The target, an aldehyde-activating protein from Pseudomonadota (possibly one domain of it): MLFSLLCYCVDCQKASGTGHVPIMGVARSGFTVDGPAVMSTVTGGSGLRAIRNFCANCHSVLFGTPEAAPDFVTIYAGSLDDRHLFTPEKAQFTRTRQAWDTLPAGLPAYQEAAP

The starting antibody Fv: VH: QVQLPESGPRLVKPSETLSLTCSVSGESVSNPAYSWTWIRQHPGKGLEWIGNIYPRFGAFYSPSLKTRLTISIDTSKNQFYLRLNSATAADTAVYYCARRGRANPSDPRIHWSIDVWGQGTTVTVSS VL: DIVMTQSPLSLPVTPGEPASISCRSSQSLVDFLGNNLLDWYLQKPGQSPQLLIYLASNRFSGVPDRFSGSGSGTYFTLKISRVEAEDVGVYYCMQSIDFPFTFGQGTKVEIK

Backbone model:
């Protein structure tokens, strides 16, 4: 696992239907895909493509392969088999956080991309 | 056309901080199509990747240097930086800044390579 | 860490003759899309490195067609069909499938 974070950007809000998305980043060497996934391409705020992969059955978002960082695969934490293993280290794009979606106390938070 | 000159002190005393600047021209350091890399080469030795910074995903470091190393971006100056604390003689090397990006933008396979390199700057850590 | 092992480490050549450099990785460099995440670089004497081959087999812009890359998984080869004097220098393979990114030790190509 390379990073774990909560993303409050508008694109993540729309993709999840919630106020933020818990995301885990991994290297390509540690990632495989089993079973059916449906690909959808979204142009993000940078103008670059972000490819999101959905479960063919329940349509939940499973993982992404962003053009802006092809060294990583971004896994949406709700798709993990063992979901309690996710422990966010930081929050990013809090500039667009909705007031009704409270940030966890004590979590480093960044208005834009986290360092 | 893109240029990446490195600058900073050529001599650093042991235990002090090695600090280098990469001044980027011809491209924005905040452009998410690219990431920015530091690589070093010890005298008579091969290349060593030491860290990379992604404008949207932060910095990632070689495990051997992680506890002493910081890489950062200053968008207003269009520069990125290397800061290596507690320098020792083993840190003596030529340091390169570099850019990672798509080697061929027309290739549908999305993969970044080191497509632009700075000229390199020699840093000696000695009394 | 993925260890990248090059052979030979020193390669004296006669101009006009072919040259071949191998690179072996301690783990597969194939990602979930089937791409081999291996690049080749050349560092000419007194110069910074420059990209030659990306994704194991694709020439970077401006690289002469006498350079070719091949291989998959854990074993890769860079070939020069006819070595020219300007091809002297140290050749490095590099993997980018996992952090830290790692280079081979380098292969020094020089004229006999």
């Amino acid at each position: 696992m390379l990073f774990s974070l909560l993303c409050y950007c508008v694109d993540c809000q729309k993709a999840s239907g919630t106020g933020h998305v818990p995301i885990m980043g991994v290297a390509r060497s540690g990632f495989t895909v089993d079973g059916p996934a449906v690909m959808s391409t979204v142009t993000g705020g940078s103008g670059l493509r972000a490819i999101r992969n959905f479960c063919a059955n329940c349509h939940s978002v499973l993982f992404g392969t962003p053009e802006a960082a092809p060294d990583f695969v971004t896994i949406y934490a709700g798709s993990l088999d063992d979901r309690h293993l996710f422990t966010p280290e930081k929050a990013q794009f809090t500039r667009t956080r909705q007031a009704w979606d409270t940030l966890p106390a004590g979590l480093p938070a960044y208005q834009e991309a986290a360092p | 056309q893109v240029q990446l000159p490195e600058s900073g002190p050529r001599l650093v005393k042991p235990s002090e901080t090695l600090s280098l600047t990469c001044s980027v021209s011809g491209e924005s350091v905040s452009n998410p199509a690219y990431s920015w890399t530091w690589i070093r080469q010890h005298p008579g030795k091969g290349l060593e990747w030491i860290g990379n910074i992604y404008p949207r995903f932060g910095a990632f470091y070689s495990p051997s240097l992680k506890t002493r190393l910081t890489i950062s971006i200053d968008t207003s100056k269009n520069q990125f930086y290397l800061r290596l604390n507690s320098a020792t003689a083993a840190d003596t090397a030529v340091y390169y800044c570099a850019r990672r990006g798509r080697a061929n933008p027309s290739d549908p396979r999305i993969h970044w390579s080191i497509d632009v390199w700075g000229q390199g700057t020699t840093v000696t850590v000695s009394s | 860490d993925i260890v990248m092992t090059q052979s030979p480490l020193s390669l004296p050549v006669t101009p006009g003759e072919p040259a071949s450099i191998s690179c072996r990785s301690s783990q597969s460099l194939v990602d979930f899309l089937g791409n081999n995440l291996l690049d080749w670089y050349l560092q000419k004497p007194g110069q910074s490195p420059q990209l030659l081959i990306y994704l194991a087999s694709n020439r970077f812009s401006g690289v002469p067609d006498r350079f070719s890359g091949s291989g998959s998984g854990t074993y890769f080869t860079l070939k020069i069909s006819r070595v020219e004097a300007e091809d002297v220098g140290v050749y490095y393979c590099m993997q980018s499938i996992d952090f830290p990114f790692t280079f081979g030790q380098g292969t020094k190509v020089e004229i006999k």

The site centred on the target's E67 to F72 loop. Heavy-chain Y54 hydrogen-bonded to target D71, heavy-chain R100 formed a salt bridge with it, and several binder aromatics surrounded target F72. The light chain also covered target R28, S29 and a hydrophobic patch around F63.

Numbering is sequential along each chain. All structures and binding changes were computed, not measured.

## Trial 1

With heavy-chain A59G and I110Y, predicted binding stayed about level with the start. The tyrosine added packing against target R28 and T65 and a hydrogen bond to the target F72 backbone, while glycine lost a glancing contact with target P115. The added contacts brought no clear net gain.

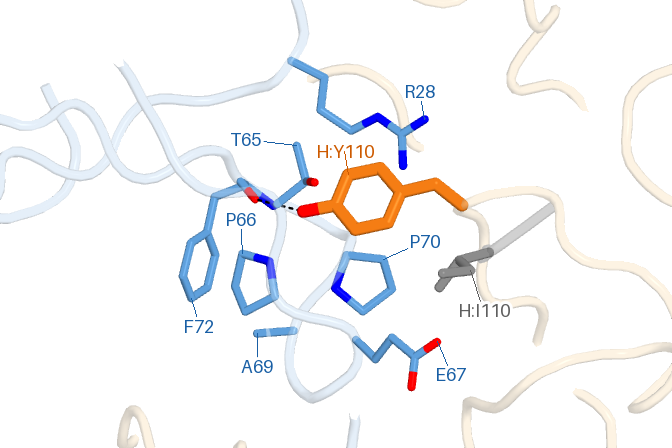
Heavy-chain I110Y near target R28, T65 and P70, with the old side chain gray, the new one orange and target residues blue. Only one of the repeated predictions is pictured each time, with dashes for its possible hydrogen bonds; the discussion ignores those that don't recur across predictions.

## Trial 2

Checked in silico, heavy-chain P32V and F57L looked like a wash. Valine traded target S46 for A68. Leucine lost target A69 but kept F3 and F72, perhaps preserving enough hydrophobic contact.

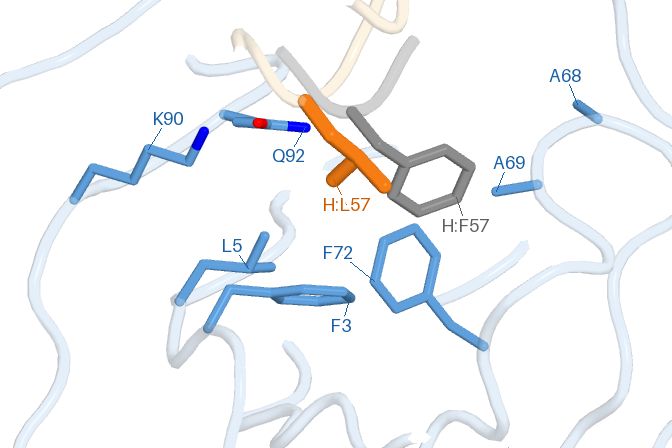
Heavy-chain F57L beside target F3, A69 and F72.

## Trial 3

Heavy-chain F57Y and W112R left the modelled interaction largely unaffected. Tyrosine shifted from target F3 toward P66 and A68. Arginine replaced some of tryptophan's packing with hydrogen bonds to the backbone of target E67 and A68, possibly an even exchange.

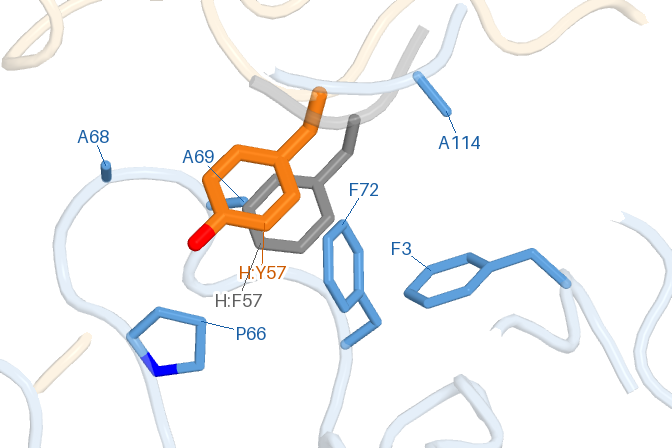
Heavy-chain F57Y among target F3, P66, A68 and F72.

## Trial 4

Given heavy-chain F60M with light-chain L33A and I97W, expected binding stayed roughly level. Methionine lost target F3, alanine remained peripheral, and tryptophan still lay against target R28 and S29. New backbone hydrogen bonds may have offset the lost salt bridge between light-chain D31 and target R28.

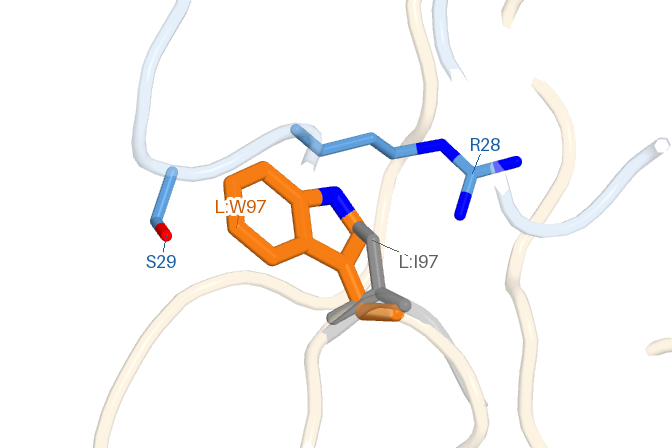
Light-chain I97W at target R28 and S29, with the old binder laid onto the new pose.

## Trial 5

Heavy-chain Y54K and W112F with light-chain F99I made for a far worse predicted binder. The complex could not be modelled with confidence, so its contacts were unknown. Heavy-chain Y54 and light-chain F99 had both rested on target D71 and F72, and removing both rings may have undermined the centre of the site.

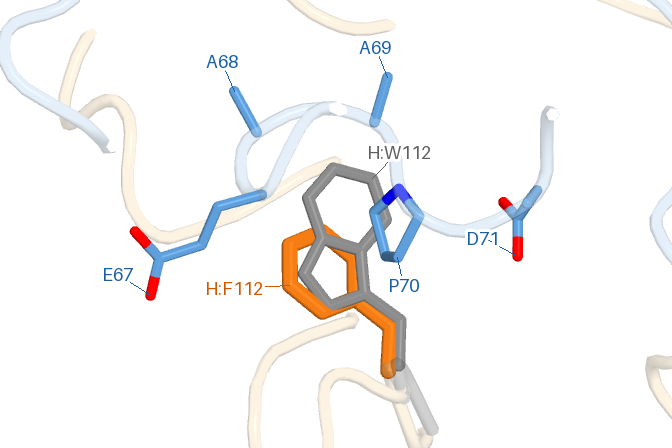
Heavy-chain W112F by the target loop from E67 to D71.

## Trial 6

With heavy-chain P32Y and G58D plus light-chain I97L, computed binding deteriorated. Aspartate gained a salt bridge to target K90, but tyrosine lost target L48, and leucine lacked the backbone hydrogen bond to target S29. Packing on target F3 and A69 also thinned, so the losses plausibly outweighed the new charge pair.

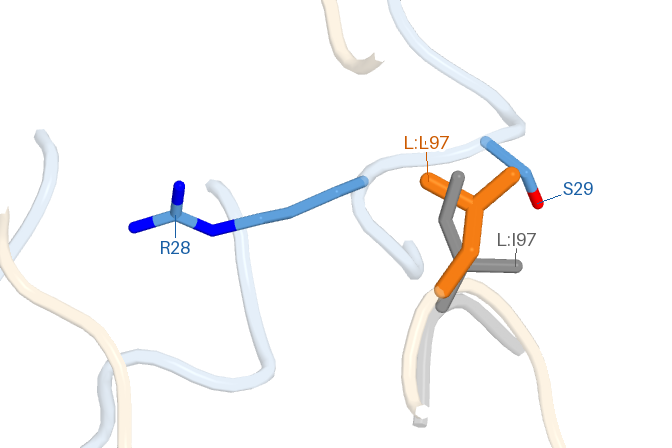
Light-chain I97L beside target R28 and S29.

## Trial 7

In silico, heavy-chain R56K, R102K and W112F came out about even with the starting design, still the best design so far. Heavy-chain K56 stayed peripheral, K102 retained the salt bridge to target E67, and phenylalanine still met target A68 and P70. These conservative edits apparently preserved the useful chemistry.

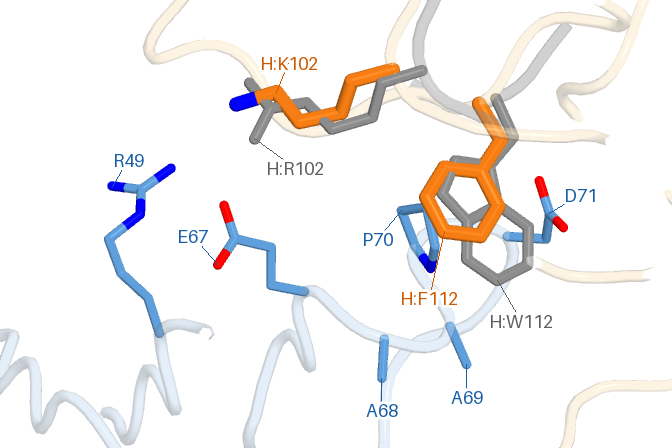
Heavy-chain W112F and R102K near target R49, E67, A68 and P70.

## Trial 8

With heavy-chain I110F and W112F, the predicted interaction benefited, and both edits were carried forward. Isoleucine had touched only target P70, whereas the larger phenylalanine spread across target R49, I51, P66 and E67. Heavy-chain F112 kept target A68 and P70 but gave up A69. The broader packing at heavy-chain 110 was a plausible cause, although neither edit was tested alone.

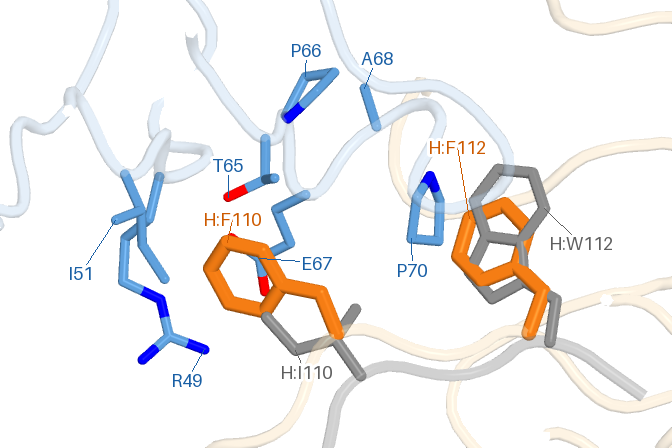
Heavy-chain I110F and W112F with target R49, I51, P66, A68 and P70.

## Trial 9

Given heavy-chain Y54V and R102D, predicted binding dropped far below that of the best design so far. Valine, short and without a hydroxyl, lost tyrosine's packing and its hydrogen bond to target D71. Aspartate removed a positive charge near target R49, but also the salt bridge to target E67, and found no lasting partner.

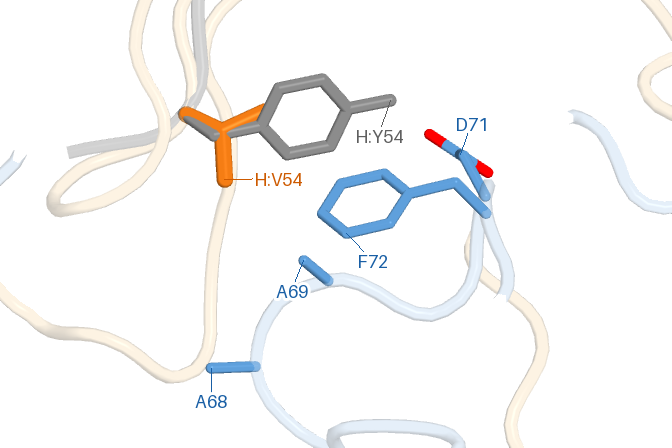
Heavy-chain Y54V near target A69, D71 and F72.

## Trial 10

Heavy-chain F60Y and P108E with light-chain L33E made for a better binder in the model, and all were kept. Two positions with little or no previous contact gained salt bridges, heavy-chain E108 to target R49 and light-chain E33 to target R28. Tyrosine preserved the packing on target L2, F3 and F72, and heavy-chain F110 reached target P70. Matching the target's positive charges probably helped, though the contributions were not separated.

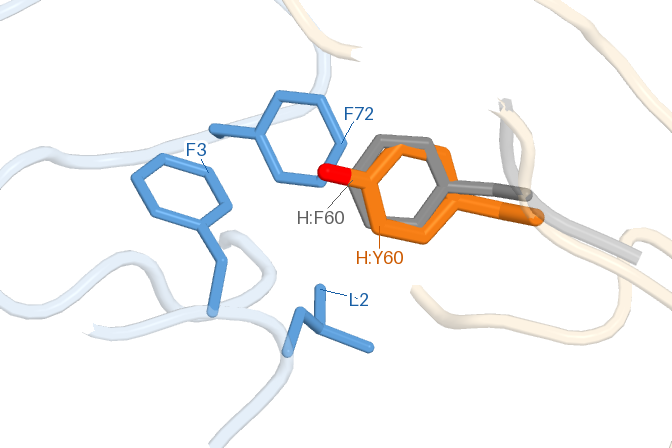
Heavy-chain F60Y beside target L2, F3 and F72.

## Trial 11

With heavy-chain F110A and F112E, modelled binding deteriorated relative to the best design so far. Alanine gave up nearly all the ring's packing, including that on target R49, I51 and P66. Glutamate still touched target P70 but sat near the negative target D71, probably adding repulsion.

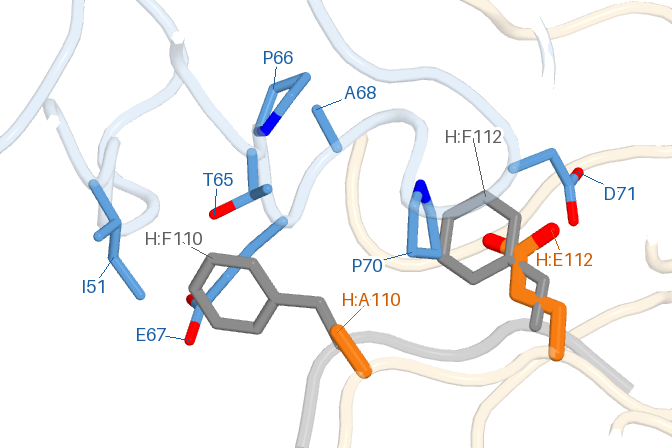
Heavy-chain F110A and F112E near target I51, P66, P70 and D71.

## Trial 12

Checked computationally, heavy-chain A33F and Y60W with light-chain F99V looked like a downgrade. Phenylalanine added contact with target E67, but tryptophan lost target F3 and F72, and valine lost target L2, D71 and F72. Heavy-chain F57 also left target F72, suggesting that the aromatic cluster had come apart.

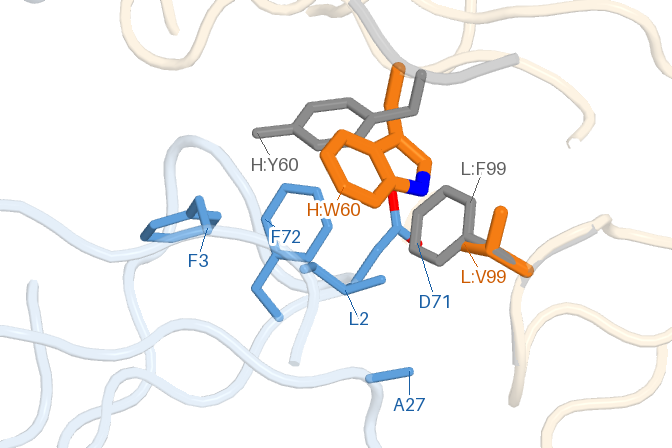
Heavy-chain Y60W and light-chain F99V around target L2, F3, D71 and F72.

## Trial 13

With heavy-chain F57Y and R100E, the computed interaction suffered. Tyrosine kept the same partners as phenylalanine, while glutamate replaced the salt bridge to target D71 with two neighbouring negative charges. Charge reversal was the likelier cause, especially as heavy-chain F57Y had been tolerated in trial 3.

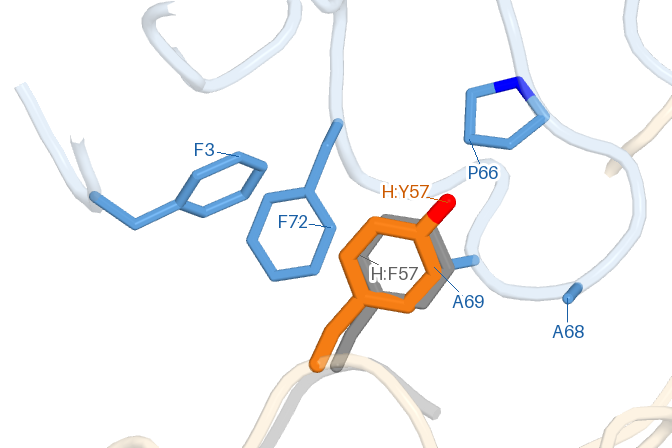
Heavy-chain F57Y beside target F3, P66, A69 and F72.

## Trial 14

Given heavy-chain Y54N and F110Y, expected binding fell steeply. Asparagine hydrogen-bonded to the target A68 backbone but lost the contacts with target D71 and F72. The new tyrosine retained much of the packing and hydrogen-bonded to target R49, which lost its salt bridge to heavy-chain E108. Every large predicted drop involved replacing heavy-chain Y54, which implicated that residue without isolating it.

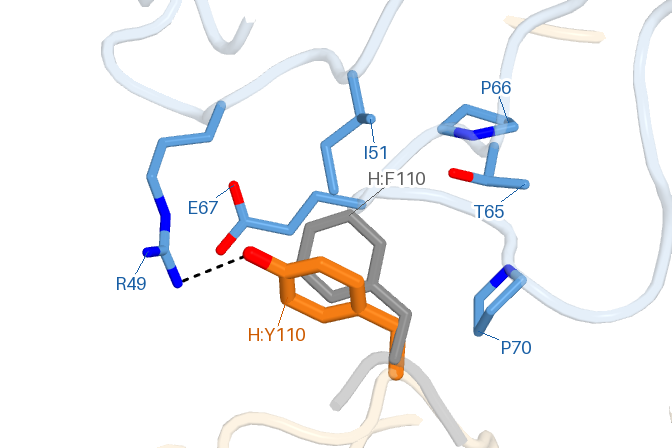
Heavy-chain F110Y among target R49, I51, E67 and P70.

## Trial 15

Heavy-chain F110I and light-chain F32H made for a worse predicted binder. Isoleucine reached only target E67 and P70. The more polar histidine kept target F31, V33 and F63 but lost T65 and V73. Reduced packing at either position could have accounted for the decline.

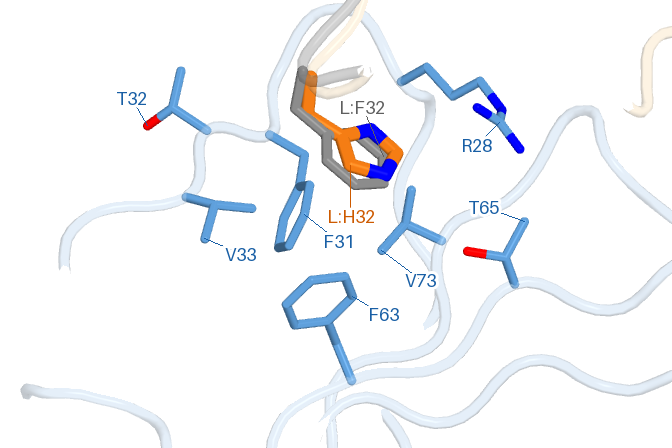
Light-chain F32H among target F31, V33, F63, T65 and V73.

## The final design

The best design overall came from trial 10 and was predicted to bind far better than the start. It carried heavy-chain F60Y, P108E, I110F and W112F, plus light-chain L33E.

Its sequence: VH: QVQLPESGPRLVKPSETLSLTCSVSGESVSNPAYSWTWIRQHPGKGLEWIGNIYPRFGAYYSPSLKTRLTISIDTSKNQFYLRLNSATAADTAVYYCARRGRANPSDERFHFSIDVWGQGTTVTVSS VL: DIVMTQSPLSLPVTPGEPASISCRSSQSLVDFEGNNLLDWYLQKPGQSPQLLIYLASNRFSGVPDRFSGSGSGTYFTLKISRVEAEDVGVYYCMQSIDFPFTFGQGTKVEIK

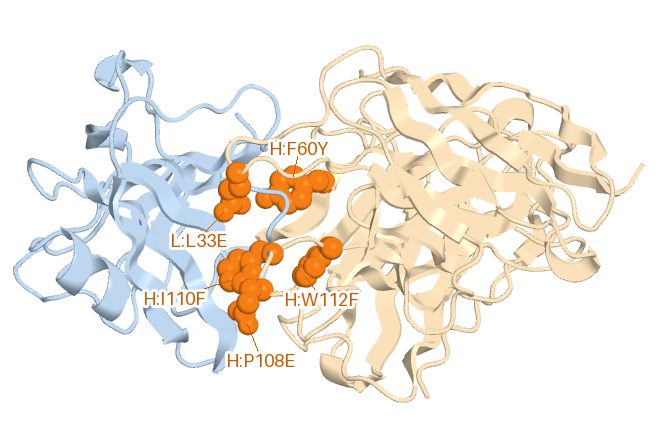
The final complex, with the target pale blue, the binder pale orange and side chains that differ from the start as orange spheres.

## What the predictions favored

Because edits always came in groups, these preferences were inferred. At the centre, the predictions favored heavy-chain Y54, offering both a ring and a hydroxyl to the target loop, and a positive heavy-chain R100 opposite target D71. Around target L2, F3 and F72, they favored phenylalanine at light-chain 99 and tyrosine or phenylalanine at heavy-chain 60. Heavy-chain 57 was more forgiving, accepting phenylalanine, tyrosine or leucine.

Beyond that core, they favored broad phenylalanine packing from heavy-chain 110 and light-chain 32, and glutamates at heavy-chain 108 and light-chain 33 facing target R49 and R28. Heavy-chain 102 accepted arginine or lysine opposite target E67, and heavy-chain 112 accepted phenylalanine, tryptophan or arginine.

They disfavored replacing heavy-chain Y54, shrinking heavy-chain F110 or light-chain F99, making light-chain 32 polar, enlarging heavy-chain 60 to tryptophan, and placing acidic side chains opposite target E67 or D71.